Interviewer: The target is the flagellar FliJ protein of Methylomagnum ishizawai: MKRSERLNSILELATAREQEAAQQLGEMTRKLENARRNLDNLRSFQDNYSQKFRDTGDQGLGMRQLLEYRAFLAKINGAVLEQERIVGNVEKNLAQSRTHWEATRRQTLGMKTVVDKARAEERHLEERRRQAEEDERASRRRDRGGDALSMGY

The starting minibinder is: MLKEHLEFFIEFAENNFSPQQASLLKEALEKIADDDDDDDDDDDDEKISKFMDLFIEYIKNAA

A model of the two together, with the target as the first chain:
Amino acid sequence: MKRSERLNSILELATAREQEAAQQLGEMTRKLENARRNLDNLRSFQDNYSQKFRDTGDQGLGMRQLLEYRAFLAKINGAVLEQERIVGNVEKNLAQSRTHWEATRRQTLGMKTVVDKARAEERHLEERRRQAEEDERASRRRDRGGDALSMGY
Amino acid sequence: MLKEHLEFFIEFAENNFSPQQASLLKEALEKIADDDDDDDDDDDDEKISKFMDLFIEYIKNAA
């Protein structure tokens, strides 16, 4: 089996690993987009609810009503903080996925270069062999110009 | 009191999410608010927690 054919099997493995890494990177990108959208929704609600609390408070709330608003606000604030933590974790995971994909991409490109060089060397050697055979046939015809006619025997 | 919060949360959902999603949230929150009309106000913190957990889950899933 030619060297290039053995090396191409390794290239195919590297390509599969790169494709897997690319899929993982795409999945993590979508997770980050979703996590950020969830955070935006929670922050929007936090802002609207905080404004409603201030507007209602100006009208004079009873103690029970004030305590209820504070309890709801605390839950909203906690949810925002938790979602911020989730976004940060997904950002770290995305960075890891990108670094991994970059490494598999470099490995694939490196192996493609090795395979291409092996194929070019093999083509060069075959061309030299073909040229040597043509030169030998031309030399025989010139040296034995009548040999083909003699075989016409 | 949960009724006032219910109206606010439903209005927010209708302004920011699809009408179909907002309708589902409205039904779920109204069920919790109806339980708030029980004769025992001492459970308000637990009902507030259930109410907010459902609403927060909805916001996260409405995307």

Designer: Every structure and effect here comes from computational prediction rather than measurement.

Interviewer: Binder Leu2 touches target Phe72, while binder Phe8 and Phe9 both lie against target Phe45 and Tyr49. With L2Q, F8L and F9Y, should we expect improvement?

Designer: No, expect no meaningful change. The binder shifts, its Gln2 grazes target Glu68, and its Leu8 loses steady contact. Its Tyr9 hydrogen-bonds to target Tyr49, perhaps compensating.

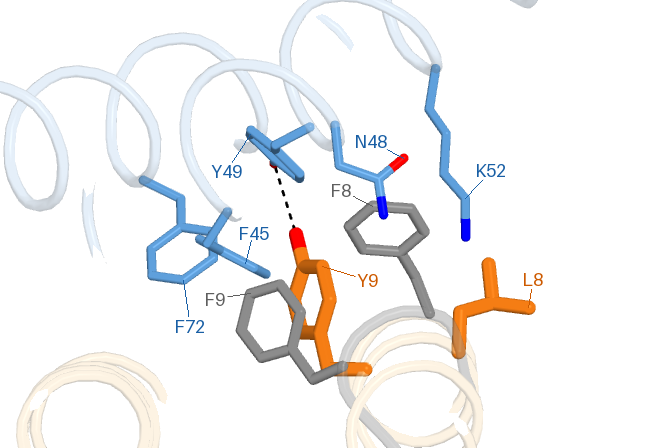
F9Y and F8L near target Phe45, Tyr49 and Phe72, with old side chains gray, new ones orange and target residues blue. Each close-up shows one of several predicted models, with close polar atoms joined by dashes; the description keeps to bonds found in a majority of the models.

Interviewer: Binder Ile48 rests on target Ala71 and Phe72. Tell me what I48V does to affinity.

Designer: It leaves predicted affinity about unchanged. The smaller valine keeps only the Phe72 contact, suggesting the other is dispensable.

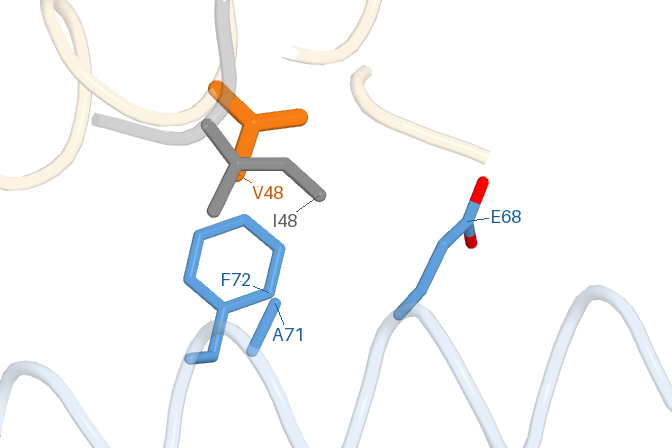
I48V beside target Ala71 and Phe72.

Interviewer: Binder Lys60 touches target Asn38 and hydrogen-bonds to Gln83. Does K60L reduce affinity?

Designer: No, predicted affinity seems steady. Leucine touches target Gln83 and makes a backbone hydrogen bond with Asn38, so this pose apparently doesn't need the charge.

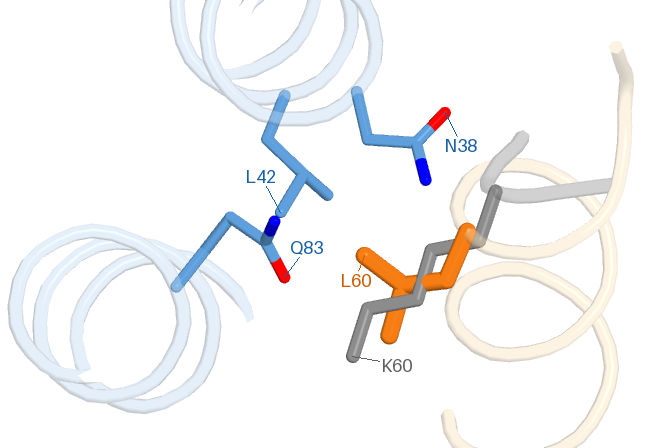
K60L with target Asn38, Leu42 and Gln83.

Interviewer: Binder Phe55 sits against target Phe45, and binder Ala63 grazes target Arg37. How would you categorise F55Q with A63G?

Designer: Affinity-neutral, as modelled. The glutamine meets target Phe72 instead, and the glycine still grazes Arg37. Added packing by binder Ile56 and Lys60 may offset the lost ring.

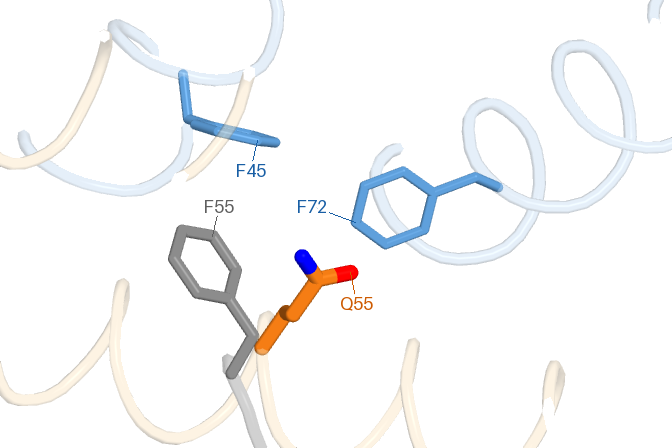
F55Q with target Phe45 and Phe72.

Interviewer: Binder Glu57, in helix 3, has no lasting target contact. E57D: good idea or bad for binding?

Designer: Neither, really. Predicted binding holds steady. Aspartate keeps the charge and likewise stays off the target.

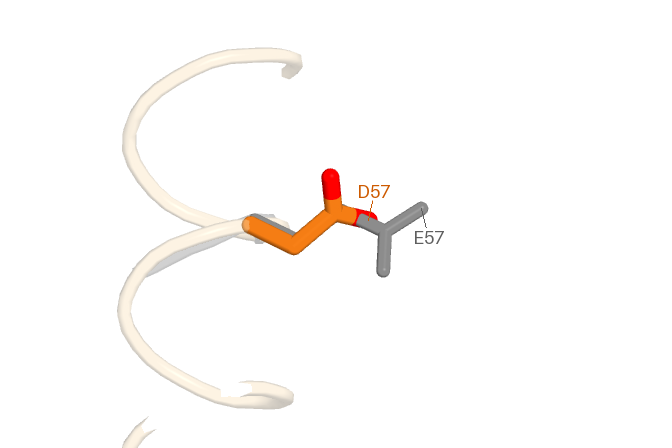
E57D, with no target residue close enough to draw.

Interviewer: Binder Phe8 contacts target Phe45, Asn48, Tyr49 and Lys52. Should we expect F8N to improve things?

Designer: No, expect much the same. Asparagine retains only target Lys52, but hydrogen-bonds to it, which may balance the lost packing.

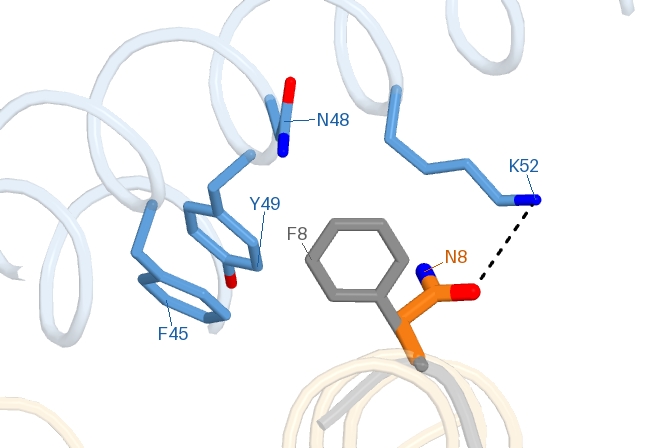
F8N among target Phe45, Asn48, Tyr49 and Lys52.

Interviewer: Binder Met52 lies against target Phe72, Lys75 and Ile76. What does M52E do, combined with F8Y and A63Q at the sites already described?

Designer: It raises predicted affinity greatly, making this mutant the best design so far. The pose shifts. Binder Glu52 forms a salt bridge with target Lys75, binder Tyr8 keeps most of the old ring's contacts, and binder Gln63 has no steady partner. Binder Lys60 also gains a backbone hydrogen bond with target Asn41. Charge pairing plausibly helps, but no single mutation can take the credit.

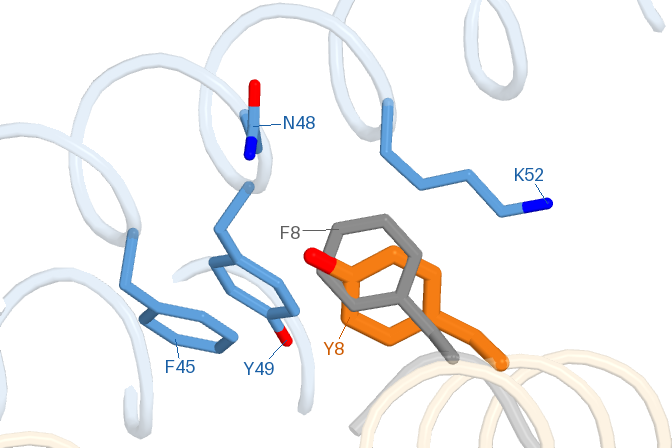
F8Y among target Phe45, Asn48, Tyr49 and Lys52.

Interviewer: Binder Lys60 now meets target Asn38, Asn41 and Leu42, while binder Asp41 and Ile48 lack steady contacts. Categorise D41E, I48R and K60M together.

Designer: Strongly affinity-reducing, by prediction. Binder Glu41 and Arg48 form salt bridges with target Arg64 and Glu68, and the methionine reaches target Glu82 and Gln83. But the binder moves and loses backbone hydrogen bonds with target Asn41, which may outweigh those gains.

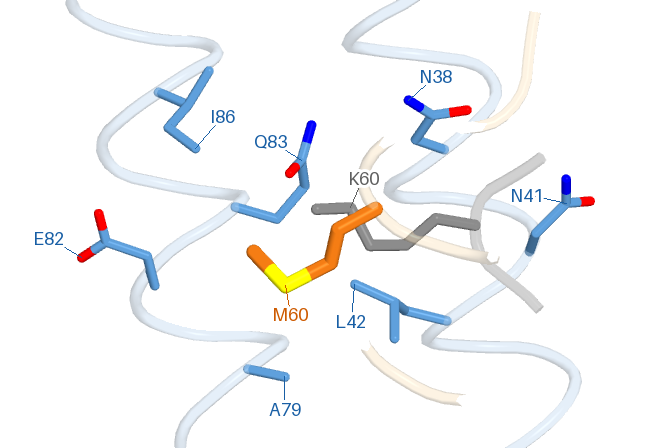
K60M near target Asn38, Asn41, Leu42, Glu82 and Gln83.

Interviewer: And I48R alone, replacing that unengaged isoleucine: good idea or bad?

Designer: Bad idea; predicted binding drops. Arginine pairs with target Glu68 but also approaches target Arg64, so repulsion between positive charges may be the cost.

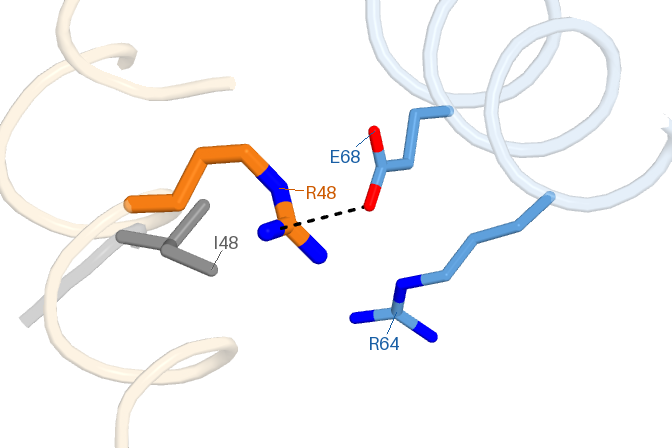
I48R with target Arg64 and Glu68.

Interviewer: Should we expect improvement from K60M alone, replacing the lysine beside target Asn38, Asn41 and Leu42?

Designer: No, expect a steep decline. The binder can no longer be placed reliably, so there are no new contacts to interpret. Since leucine is tolerated in the starting design, the reliance on lysine may belong to the shifted pose.

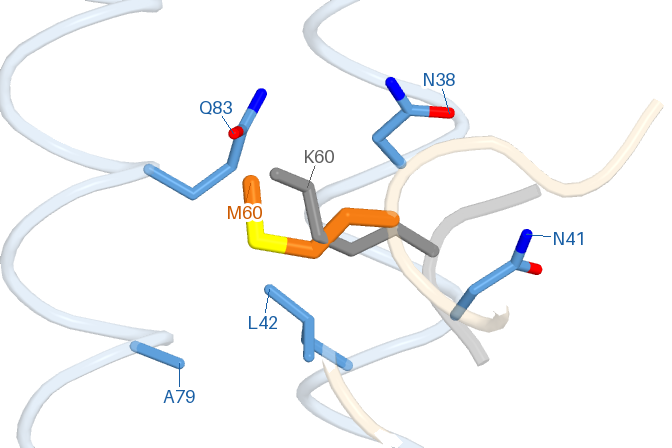
K60M near target Asn38, Asn41 and Leu42.

Interviewer: Binder Phe12 touches target Phe45, and binder Phe17, in a loop, has no steady partner. Tell me what F12Y with F17L does.

Designer: It raises predicted affinity, and this becomes the best design so far. Binder Tyr12 hydrogen-bonds to the backbone of target Phe45 and touches Asn48, while binder Leu17 stays unengaged. Binder Tyr8 and Asn61 gain hydrogen bonds to the target's Tyr49 backbone and Asn38, respectively. The added hydroxyl may help, though neither mutation is tested alone.

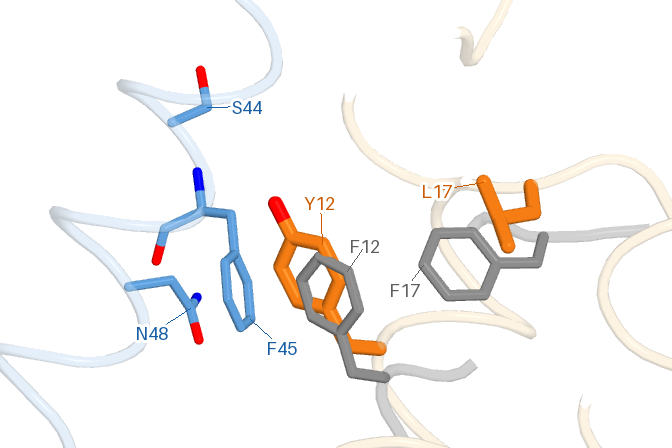
F12Y and F17L with target Ser44, Phe45 and Asn48.

Interviewer: Binder Ile59 leans on target Phe45 and makes a backbone hydrogen bond with Asn41. Does I59M reduce affinity?

Designer: Yes, predicted affinity seems to decrease. Methionine only brushes target Asn41 and leaves Phe45. The branched, less flexible isoleucine probably fits better.

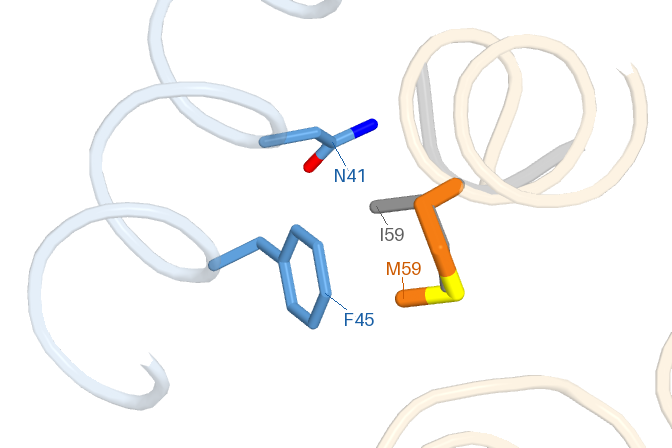
I59M beside target Asn41 and Phe45.

Interviewer: In helix 1, binder His5 hydrogen-bonds to target Tyr49, binder Phe9 touches target Phe45 and Phe72, and binder Tyr12 bonds to the target backbone. Categorise H5T, F9L and Y12F.

Designer: Affinity-neutral in the predictions. Threonine finds target Phe53, while leucine and phenylalanine preserve their positions' packing. The hydroxyl of binder Tyr12 therefore seems dispensable, at least in this combination.

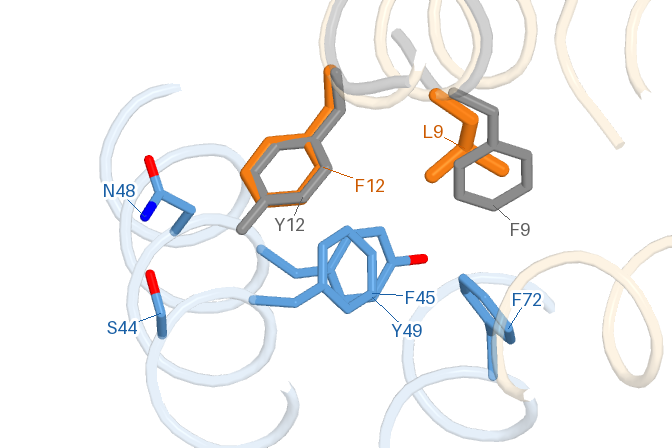
Y12F and F9L with target Phe45, Asn48 and Phe72.

Interviewer: Binder Leu2 touches target Gln65, and binder Phe9 still spans target Phe45 and Phe72. L2K with F9Y: good idea or bad?

Designer: Neither; modelled binding holds steady. Lysine skims target Gln65 and tyrosine keeps only Phe72, suggesting the lost contacts matter little.

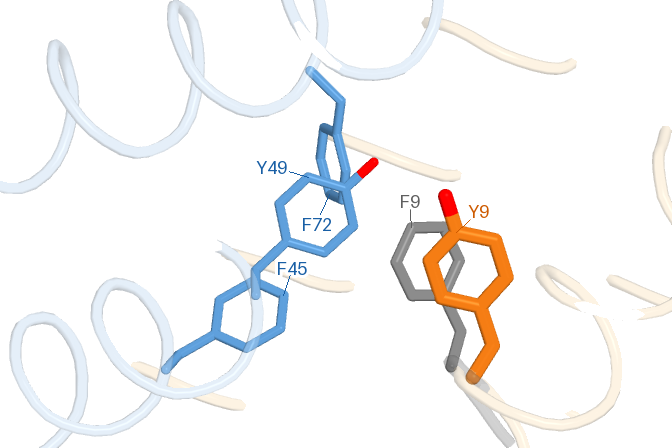
F9Y with target Phe45, Tyr49 and Phe72.

Interviewer: Binder Ser49 hydrogen-bonds to target Lys75, and binder Ile56 nestles against target Phe72, Lys75 and Ile76. Should S49Y with I56W improve the binder?

Designer: No, expect a large decline. No reliable bound arrangement emerges. Two bulky rings may crowd helix 3 off the target, but either mutation could be responsible.

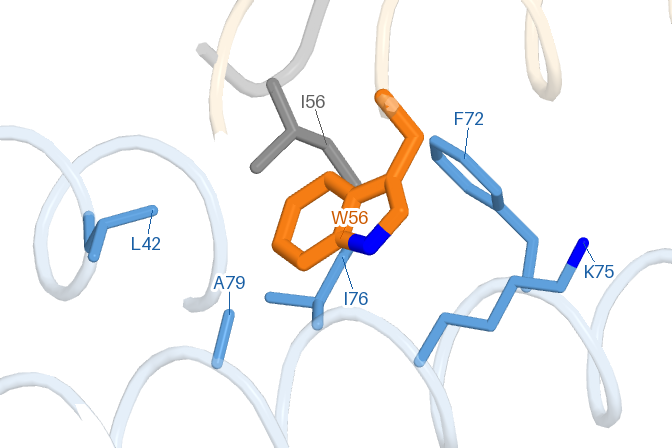
I56W near target Phe72, Lys75 and Ile76.

Interviewer: Binder His5 still hydrogen-bonds to target Tyr49. What does H5F do to affinity?

Designer: It raises predicted affinity, giving a new best design so far. Phenylalanine lies against target Tyr49, Lys52 and Thr56. Their ring and side-chain carbons probably suit a broad nonpolar partner better than a polar one.

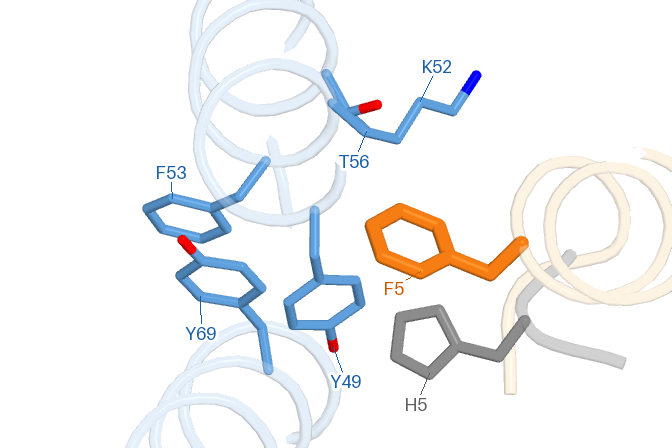
H5F with target Tyr49, Lys52 and Thr56.

Interviewer: Binder Phe55 rests on target Phe45. Does F55S reduce affinity?

Designer: Yes, computed affinity seems to fall sharply. Serine makes no lasting target contact and probably leaves a gap. The glutamine tolerated earlier is long enough to reach the target, though it also sits in a different design.

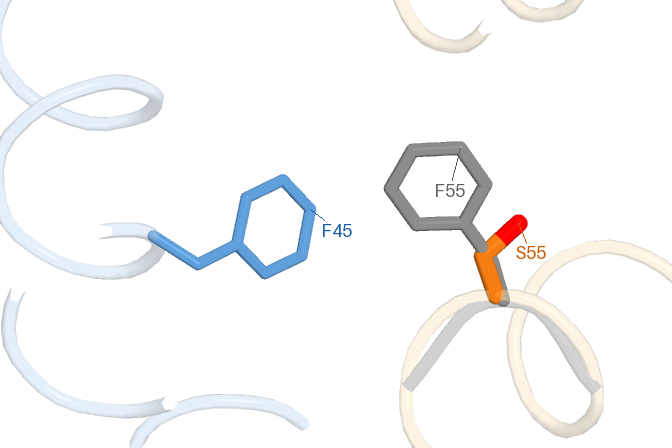
F55S beside target Phe45.

Interviewer: Binder Glu30, in helix 2, and Asp39, in a loop, lack steady contacts, while binder Ile59 meets target Asn41 and Phe45. Categorise E30Q, D39T and I59M.

Designer: Strongly affinity-reducing, according to the predictions. Methionine touches target Asn41 and Leu42 but loses the backbone bond and Phe45. The other two stay off the target, so the contacts don't clearly explain why the drop exceeds that of I59M alone.

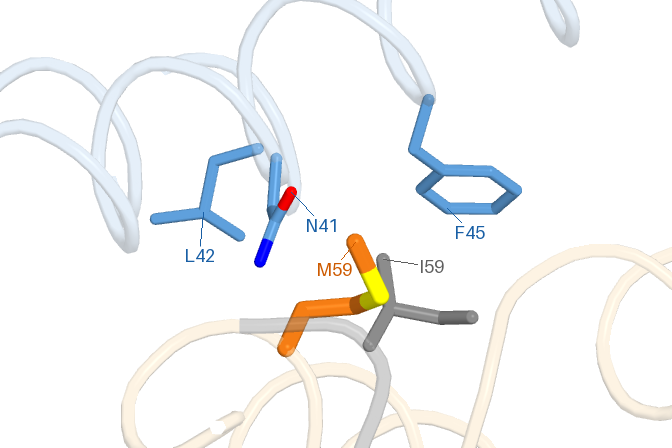
I59M with target Asn41, Leu42 and Phe45.

Interviewer: Which design is best overall?

Designer: The one carrying H5F, F8Y, F12Y, F17L, M52E and A63Q. Its interface is confidently modelled, and it is predicted to bind far better than the start.

Its sequence is: MLKEFLEYFIEYAENNLSPQQASLLKEALEKIADDDDDDDDDDDDEKISKFEDLFIEYIKNAQ

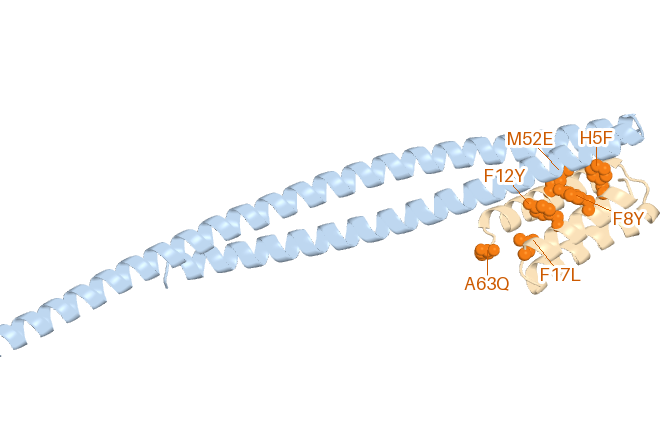
The final complex, with the target pale blue, the binder pale orange and side chains that differ from the start as orange spheres.

Interviewer: So what does this target want from a binder?

Designer: On binder helix 1, the predictions favor aromatic Phe5, Tyr8 and Tyr12 along the target stretch from Phe45 to Thr56, although only Phe5's benefit is shown in isolation. On helix 3, they favor Ser49 and the acidic Glu52 and Asp53 around target Lys75. Hydrophobic binder Phe55 and Ile59 cover target Phe45, and binder Ile56 meets target Phe72 and Ile76. Binder Lys60 sits by target Asn38, Asn41 and Leu42.

In this pose, the predictions argue against methionine at binder position 59 or 60, a side chain as small as serine at 55, arginine at 48, and bulky rings at 49 and 56 together. A new salt bridge is no guarantee of better predicted binding, particularly with a like charge nearby.